# A Nanobody Against a Uma2 Family Endonuclease

The target, a Uma2 family endonuclease from a Bryobacterales bacterium, had this sequence: MVMSSTTLVPVEEYLRYSEKPNCEYKDGVVYPKAMPAKFHSIIQSALLMLLRAQGVRPLPELTVRISATKYLVPDVVVASRFPGPYPTEPVQLCCEILSPEDRLVAMLGKCEEYHAWGVPFCWVIDPVKRTAWEYHSGLEPLRVATDLRAGELAVNLEELFSELDSGPI

The starting binder was a 118-residue nanobody: EVQLQESGGGLVQAGGSLRLSCAASGSISSDDDMGWYRQAPGKQREVVAVIDGDGDIWYVDSVKGRFTISRDNAKNTVYLQMNSLKPEDTAVYYCNVDRRGGRGSDEWGKGTLVTVSS

Predicted starting complex, target first:
């Protein structure tokens, strides 16, 4: 269950929140992000490692300004460069990793917001169900069985999800 | 681990309606995601509709306003009500249930054929 505030908050007040970083902002409404669970963190860590191995520098939990009144926080982003403290130009890939409070349909909707901003590639990963989706701009969501792809980037799902079964974590 | 059985397909005239059902062999949790997919001859399987554990729904644009997905957890069943059918809706329809601890269905059932005549 995702809780959101019904009280409107000016964007300038949102930007001064001392208890970020667990909030997003859309048109006057502050949305808390779900608290990451262990499986979310394991997958996020593994995803960063697998992407770095392909010669890109992914960043976790970077706030992006998709419009004057919309600040979202993708779990992982990939771009060729990250000017300023918060990107205001579209990144290449946004990845969303579900925590227990998150729901698939909400995450697909978040990908559509990234597409409207100009992001060409989105991934949605559910560590608990061990499912993954490619949702790329101009295409329908695709539930993938073997690899997550974004242009030349590829992450093997067996390799990614095997981190959930590794050792004493 | 969950076996799925689709039913309700058939031949229907354009503009007509069909209701598909998908019975699951095990209990469906309120946290499970469920969906309908279709595959037309010579095309890739595409998502038609997804209903998540909160009951929120996503539809592919080509079916919005015409198709309705629903779930009955007490009967372990997901439904697809298809109205205003068009010839381009002709396909084999498959359902899927993604569960905690599973990988969803890697094995698709035989599906149920929907043929829409013009």
């Amino acid at each position: 269950m995702v809780m959101s505030s019904t009280t409107l908050v000016p964007v300038e007040e949102y930007l001064r929140y001392s208890e970020k970083p667990n909030c997003e902002y859309k048109d006057g409404v502050v949305y808390p992000k779900a608290m990451p669970a262990k499986f979310h963190s394991i997958i996020q860590s593994a995803l960063l490692m697998l992407l770095r191995a392909q010669g890109v520098r992914p960043l976790p939990e970077l706030t992006v300004r998709i419009s004057a009144t919309k600040y979202l926080v993708p779990d992982v982003v990939v771009a060729s460069r990250f000017p300023g403290p918060y990107p205001t130009e579209p990144v290449q890939l946004c990845c969303e990793i579900l925590s227990p409070e998150d729901r698939l349909v909400a995450m697909l909707g978040k990908c559509e917001e990234y597409h409207a901003w100009g992001v060409p590639f989105c991934w949605v990963i559910d560590p608990v169900k061990r499912t993954a989706w490619e949702y790329h701009s101009g295409l329908e969501p695709l539930r993938v069985a073997t690899d997550l792809r974004a242009g030349e980037l590829a992450v093997n799902l067996e390799e990614l999800f095997s981190e959930l079964d590794s050792g004493p974590i | 681990e969950v076996q799925l059985q689709e039913s309700g397909g058939g031949l229907v005239q354009a503009g007509g309606s069909l209701r598909l059902s998908c019975a699951a062999s095990g209990s469906i949790s309120s946290d499970d995601d469920m969906g309908w997919y279709r595959q037309a001859p010579g095309k890739q399987r595409e998502v038609v509709a997804v209903i998540d554990g909160d009951g929120d729904i996503w539809y592919v644009d080509s079916v919005k306003g015409r198709f309705t997905i629903s779930r009955d957890n007490a009967k372990n069943t997901v439904y697809l009500q298809m109205n205003s059918l068009k010839p381009e809706d002709t396909a084999v329809y498959y359902c899927n249930v993604d569960r905690r601890g599973g990988r969803g269905s890697d094995e698709w059932g035989k599906g149920t054929l929907v043929t829409v005549s013009s």

The site combined a hydrophobic patch (target Leu104, Val105, Leu108, Trp133 and Pro141) with charged residues, including target Arg103, Glu112, Lys129 and Arg143. The nanobody covered much of the patch with CDR2 and its framework, while CDR1 reached target Leu104 and CDR3 met the loop bearing target Val128. Numbering runs sequentially along each chain and follows no antibody scheme.

All structures and changes in binding were computed, not measured. Each candidate carried substitutions chosen by a script and was compared with its parent, the best design so far, called the current lead.

## Candidate 1: D32L, D33G and D52E

In CDR1, Asp32 grazed target Lys129, and Asp33 rested against target Leu104 and Lys129, near the like-charged Asp126. In CDR2, Asp52 contacted target Arg103 and Val105, hydrogen-bonding to the latter's backbone. The variant's predicted grip loosened sharply. No reliable pose emerged, perhaps because removing one side chain and lengthening another spoiled the fit around target Leu104 and Val105.

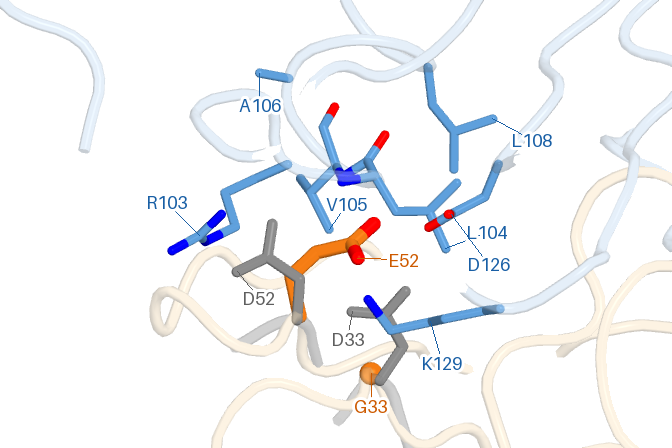
D52E and D33G are overlaid on the earlier pose near target Arg103, Leu104, Val105 and Lys129, with old side chains gray, new ones orange and target residues blue. Each close-up shows one of several predicted models, with close polar atoms joined by dashes; some don't hold up in repeat predictions, and the text doesn't count them.

## Candidate 2: D32N and S105Y

Binder Asp32 and Ser105, the latter in CDR3, only brushed target Lys129 and Arg143, respectively. Calculations indicated that the pair strongly disfavored complex formation. The binder could not be placed with confidence, a result that such light original contacts did not explain.

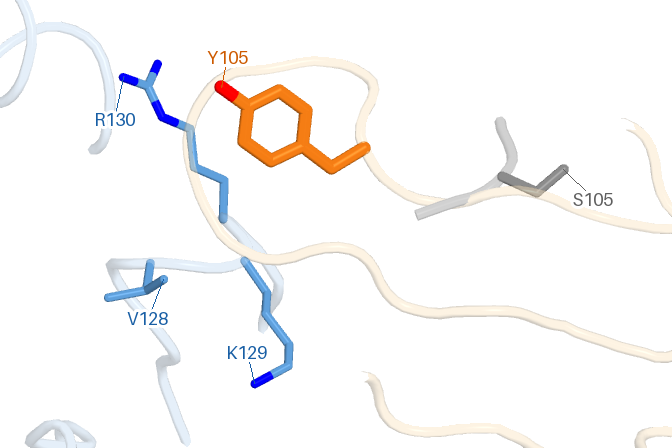
S105Y is overlaid on the earlier pose beside target Val128, Lys129 and Arg130.

## Candidate 3: G53S and I57L

In CDR2, Gly53 had no lasting target contact, and Ile57 skimmed target Val105. The variant's modelled affinity was far lower than the current lead's. It had no dependable pose; the cause may have been a change in the shape of CDR2.

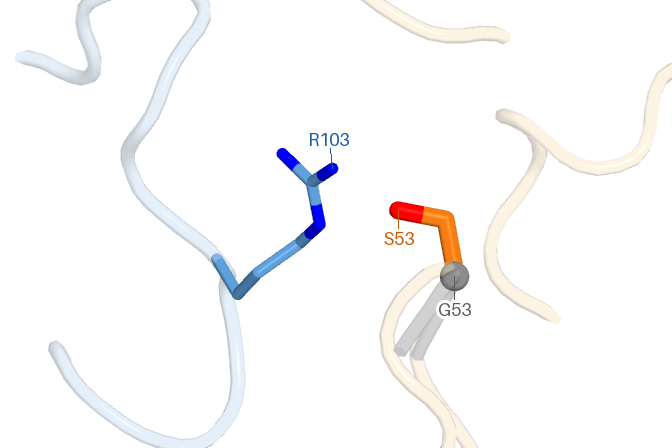
G53S is superimposed on the earlier pose near target Arg103.

## Candidate 4: D33E, D56N and W58F

Binder Asp33 lay against target Leu104 and Lys129. In CDR2, Asp56 contacted target Val105, while Trp58 covered target Val105, Leu108 and Pro141 and hydrogen-bonded to Glu112. The predicted grip tightened, and this variant became the current lead.

The pose shifted. Glu33 contacted target Arg103 and Leu104 and hydrogen-bonded to the backbone of Leu104 and Val105. Phe58 lost the hydrogen bond but extended its packing to target Glu112 and Tyr135, whereas Asn56 scarcely reached target Val105. Binder Asp52 exchanged its hydrogen bond for a salt bridge with target Arg103. Backbone amides at the start of a helix suit a carboxylate, and glutamate's extra reach may have helped, although no substitution was tested alone.

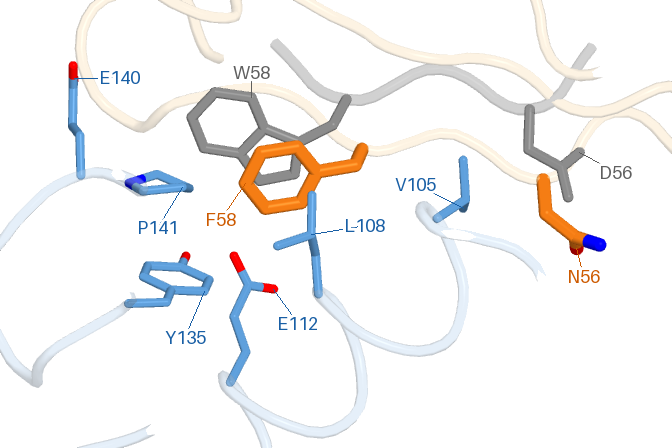
W58F and D56N are shown with target Val105, Leu108, Glu112, Tyr135 and Pro141.

## Candidate 5: D31L and G104A

Asp31 in CDR1 formed a salt bridge with target Arg103, and Gly104 in CDR3 grazed target Val128 and Lys129. By calculation, the pair favored complex formation, and both substitutions were carried forward.

Leu31 gave up the bridge, and Ala104 remained peripheral. However, the backbone of binder Arg99 gained a hydrogen bond to target Lys129, and that of binder Gly101 gained one to the backbone of target Pro100. Alanine, being less flexible than glycine, may have steadied CDR3.

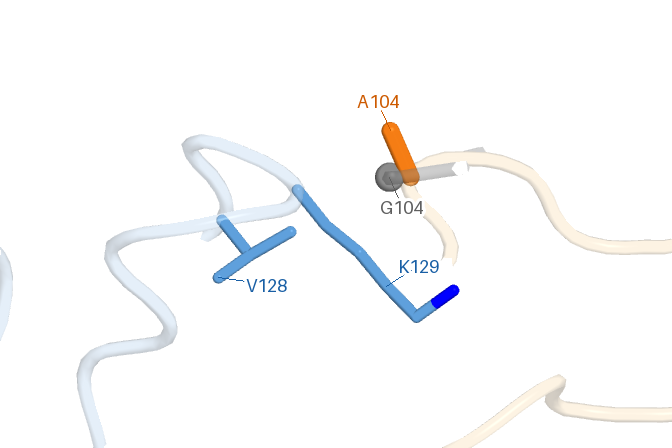
G104A appears beside target Val128 and Lys129.

## Candidate 6: D54F and A104D

Asp54 in CDR2 was salt-bridged to target Arg103, while binder Ala104 lightly touched target Val128 and Lys129. Expected affinity fell far below that of the current lead, and no trustworthy pose was found. Phenylalanine cannot pair its charge with arginine as aspartate does, so the lost bridge plausibly contributed.

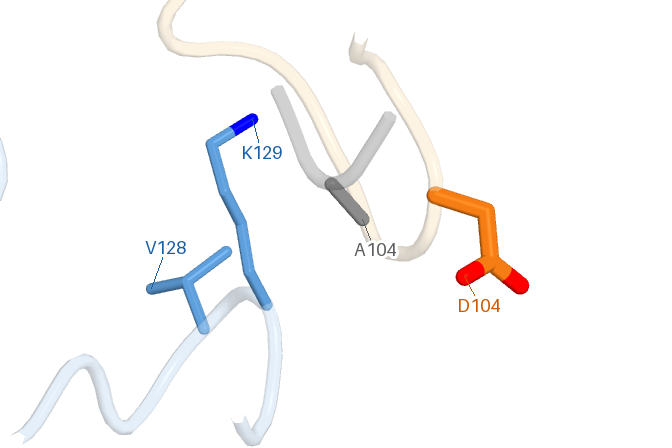
A104D is overlaid on the earlier pose near target Val128 and Lys129.

## Candidate 7: E33D and F58Y

Binder Glu33 held the backbone of target Leu104 and Val105, and binder Phe58 nestled among target Leu108, Glu112, Tyr135 and Pro141. The modelled grip loosened greatly, leaving the pose uncertain. The shorter acid may have fallen short of the backbone, and the added hydroxyl may have suited the ring's surroundings poorly.

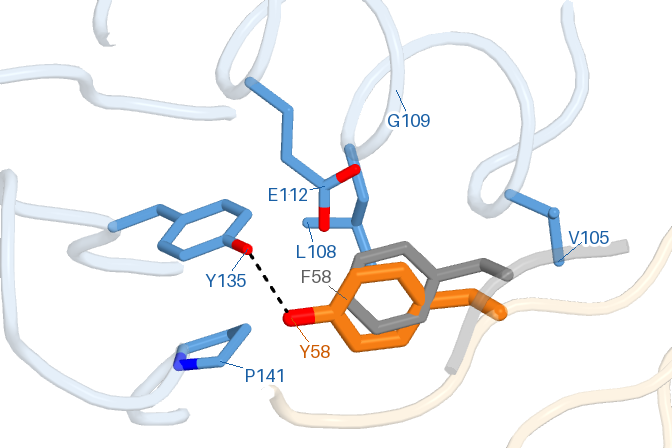
F58Y is shown among target Leu108, Glu112, Tyr135 and Pro141.

## Candidate 8: G101N and D106Y

In CDR3, Gly101 shared a backbone hydrogen bond with target Pro100, and Asp106 formed salt bridges with target Lys129 and Arg143. Calculations showed complex formation to be strongly disfavored.

Asn101 made no steady contact, while Tyr106 lay against target Lys129, Thr131 and Arg143. The new packing apparently could not compensate for the lost bridges and backbone bond.

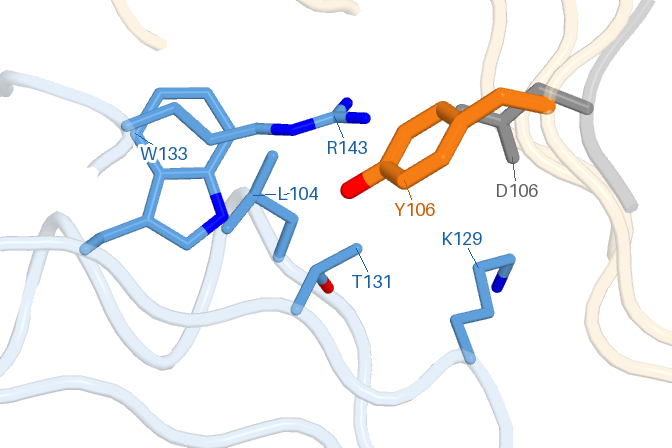
D106Y appears with target Lys129, Thr131, Trp133 and Arg143.

## Candidate 9: I57W and D106A

Binder Ile57 brushed target Val105, and binder Asp106 paired with target Lys129 and Arg143. Predicted affinity was much lower than the current lead's, with no well-defined pose. This second loss of the aspartate suggested that its charge mattered, though the bulky tryptophan could also have interfered.

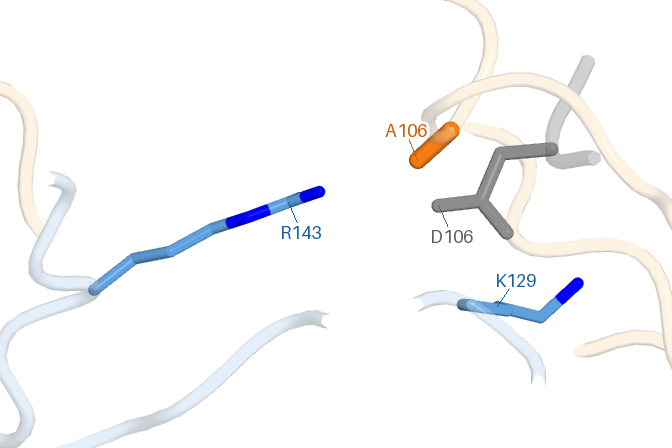
D106A is shown beside target Lys129 and Arg143.

## Candidate 10: E33K and I57K

Binder Glu33 lay against target Arg103 and bonded to the adjoining backbone, whereas binder Ile57 hardly met target Val105. The computed grip slackened severely, and the binder found no reliable placement. Lysine cannot accept hydrogen bonds from backbone amides, and at position 33 it was probably also repelled by target Arg103.

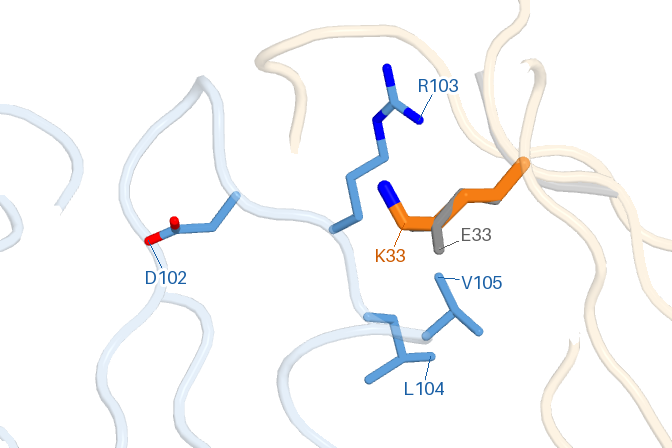
E33K is superimposed on the earlier pose near target Asp102, Arg103, Leu104 and Val105.

## Candidate 11: I57T and R99F

Binder Ile57 grazed target Val105, and Arg99 in CDR3 hydrogen-bonded through its backbone to target Lys129. Calculations indicated that these substitutions favored complex formation, and the variant became the current lead.

Thr57 and Phe99 kept their predecessors' contacts, while binder Val50 replaced Asp52 in packing against target Val105. These small differences did not explain the gain. Removing a positive charge near target Lys129 was one possible benefit.

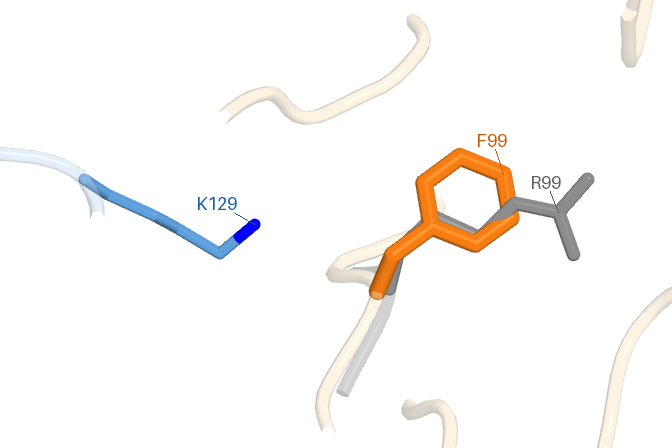
R99F appears beside target Lys129.

## Candidate 12: F58Y and S105G

Binder Phe58 sat against target Leu108, Glu112, Tyr135 and Pro141, and the backbone of binder Ser105 bonded to target Lys129. The predicted grip loosened considerably.

Tyr58 kept the packing and added a hydrogen bond to target Tyr135, and Gly105 kept the backbone bond. Elsewhere, binder Arg103 lost a backbone hydrogen bond and Asp106 a salt bridge, both to target Lys129, and binder Ser62 lost its backbone bond to target Glu140. Glycine may have relaxed CDR3, or the hydroxyl may have nudged the binder out of position.

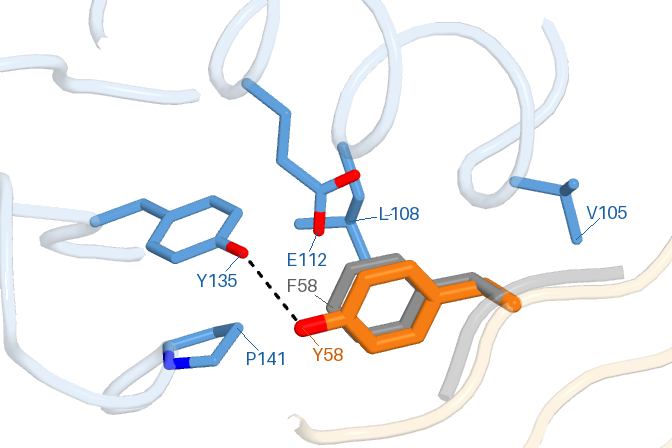
F58Y is drawn with target Val105, Leu108, Glu112, Tyr135 and Pro141.

## Candidate 13: D52E, R100K and G102T

Binder Asp52 was salt-bridged to target Arg103. In CDR3, Arg100 paired with target Asp126 and hydrogen-bonded to the backbone of target Ser99 and Asp102, while Gly102 skimmed target Pro100 and Val128. Computed affinity dropped far below the current lead's, and the pose was unresolved. Since every charge was preserved, side-chain shape or loop geometry was the likelier cause.

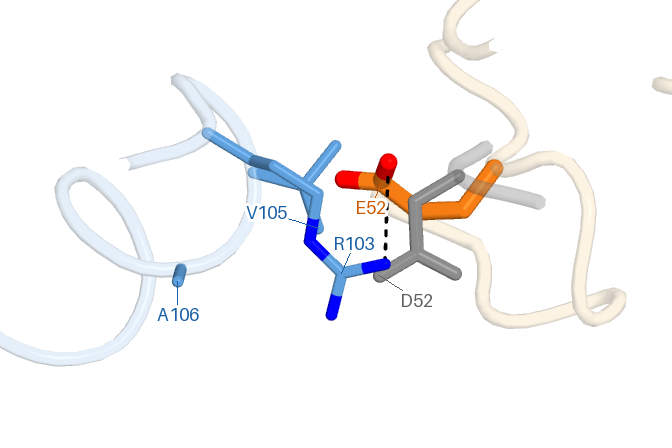
D52E is shown near target Arg103, Val105 and Ala106.

## Candidate 14: F99L, A104G and S105N

In CDR3, Phe99 and Ser105 made backbone hydrogen bonds to target Lys129, and Ala104 brushed target Val128 and Lys129. The combination was calculated to disfavor complex formation, though less severely than the earlier setbacks.

Leu99 kept its bond to the lysine and Gly104 gained one, but binder Asn105 and Arg103 lost theirs. The restored glycine may have let the loop settle less favorably.

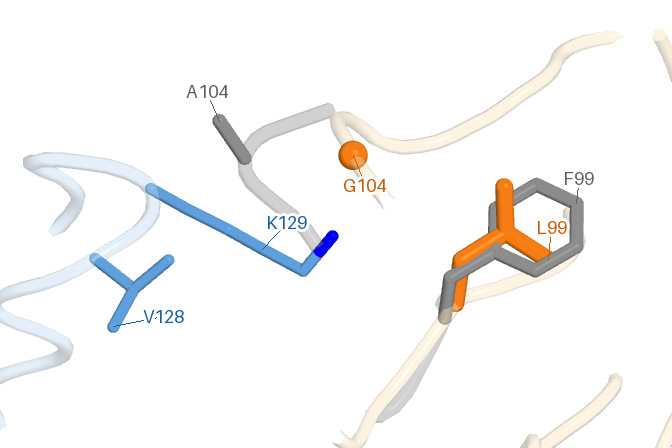
F99L and A104G appear with target Val128 and Lys129.

## Candidate 15: E33D and F58Y

This pair recurred, now alongside Thr57 and Phe99. Binder Glu33 bonded to the backbone of target Leu104 and Val105, and binder Phe58 contacted target Leu108, Glu112, Tyr135 and Pro141. The expected grip again weakened sharply, without a credible pose. Because Tyr58 had retained a pose in candidate 12, shortening residue 33 probably added to the damage.

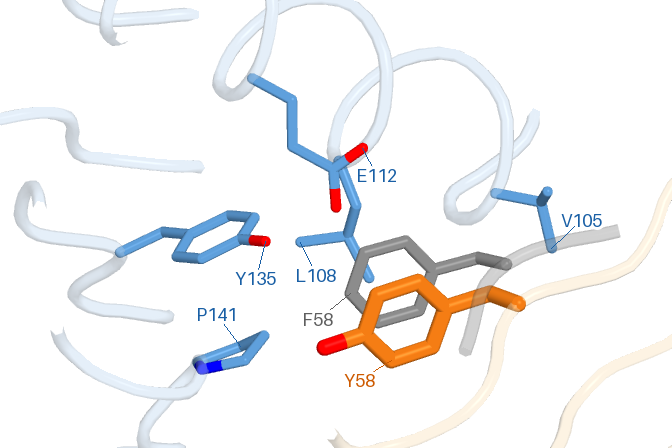
F58Y is shown beside target Leu108, Glu112, Tyr135 and Pro141.

## Candidate 16: N56T, R100E and S105N

Binder Asn56 grazed target Arg103 and Val105, binder Arg100 engaged target Asp126 and the backbone of Ser99 and Asp102, and binder Ser105 bonded to target Lys129. Calculations weighed heavily against complex formation and yielded no firm pose. Charge reversal at position 100 likely turned attraction to target Asp126 into repulsion.

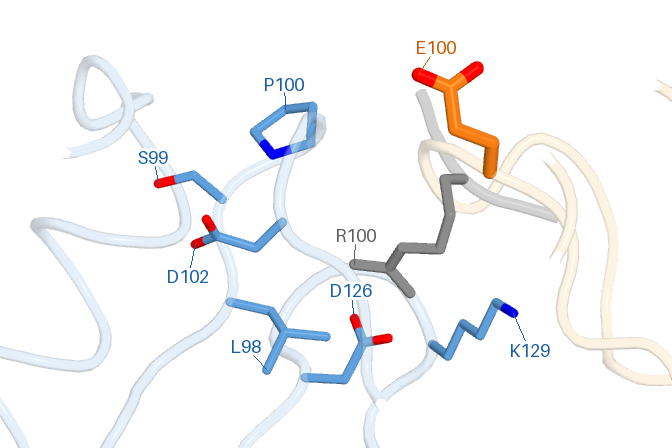
R100E appears among target Ser99, Asp102, Asp126 and Lys129.

## Candidate 17: E33K and F99V

Binder Glu33 contacted target Arg103, Leu104 and Val105, and the backbone of binder Phe99 bonded to target Lys129. Modelled affinity was far lower than the current lead's. As in candidate 10, no dependable pose emerged, which pointed to the shared Lys33 without excluding an effect of Val99.

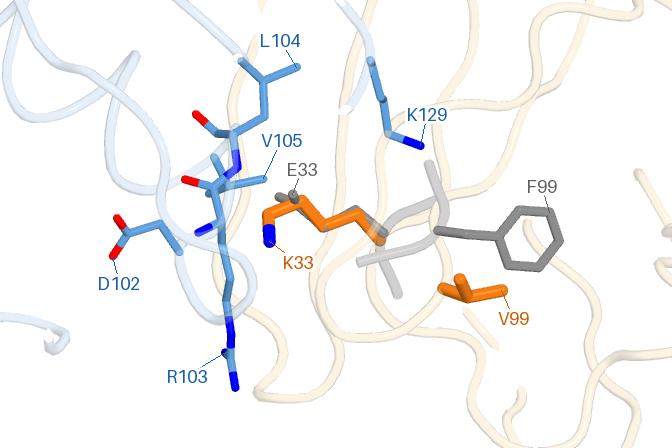
E33K and F99V are overlaid on the earlier pose near target Arg103, Leu104, Val105 and Lys129.

## The final design

Candidate 11 was the best overall, carrying D31L, D33E, D56N, I57T, W58F, R99F and G104A. It was predicted to bind far better than the starting nanobody, through a confidently modelled interface.

Its sequence was: EVQLQESGGGLVQAGGSLRLSCAASGSISSLDEMGWYRQAPGKQREVVAVIDGDGNTFYVDSVKGRFTISRDNAKNTVYLQMNSLKPEDTAVYYCNVDFRGGRASDEWGKGTLVTVSS

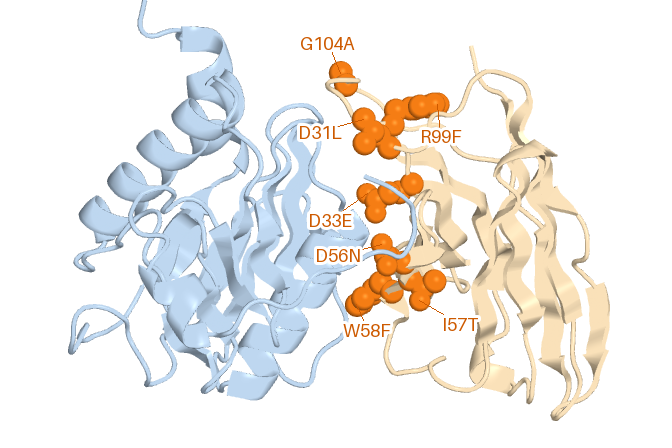
The final complex is shown with the target pale blue, the binder pale orange and the side chains that differ from the start as orange spheres.

## What the target wants from a binder

Substitutions always came in groups, so individual preferences remained inferences. The predictions favored glutamate at binder position 33, reaching the backbone of target Leu104 and Val105, and aspartates at 52 and 54, pairing with target Arg103. On the hydrophobic patch they favored Phe58, accompanied by binder Tyr37, Val47 and Val50, which were never varied.

In CDR3, they favored Arg100 opposite target Asp126, Gly101 against target Pro100, and Asp106 bridging target Lys129 and Arg143. Binder Phe99, Ala104 and Ser105 suited a loop that presented its backbone to target Lys129.

The predictions argued against shortening or reversing the acid at binder position 33, placing tyrosine at 58, removing the acids at 54 or 106, and replacing Arg100. Even substitutions that preserved charge fared badly, suggesting that this site required the proper reach and shape as well as complementary charge.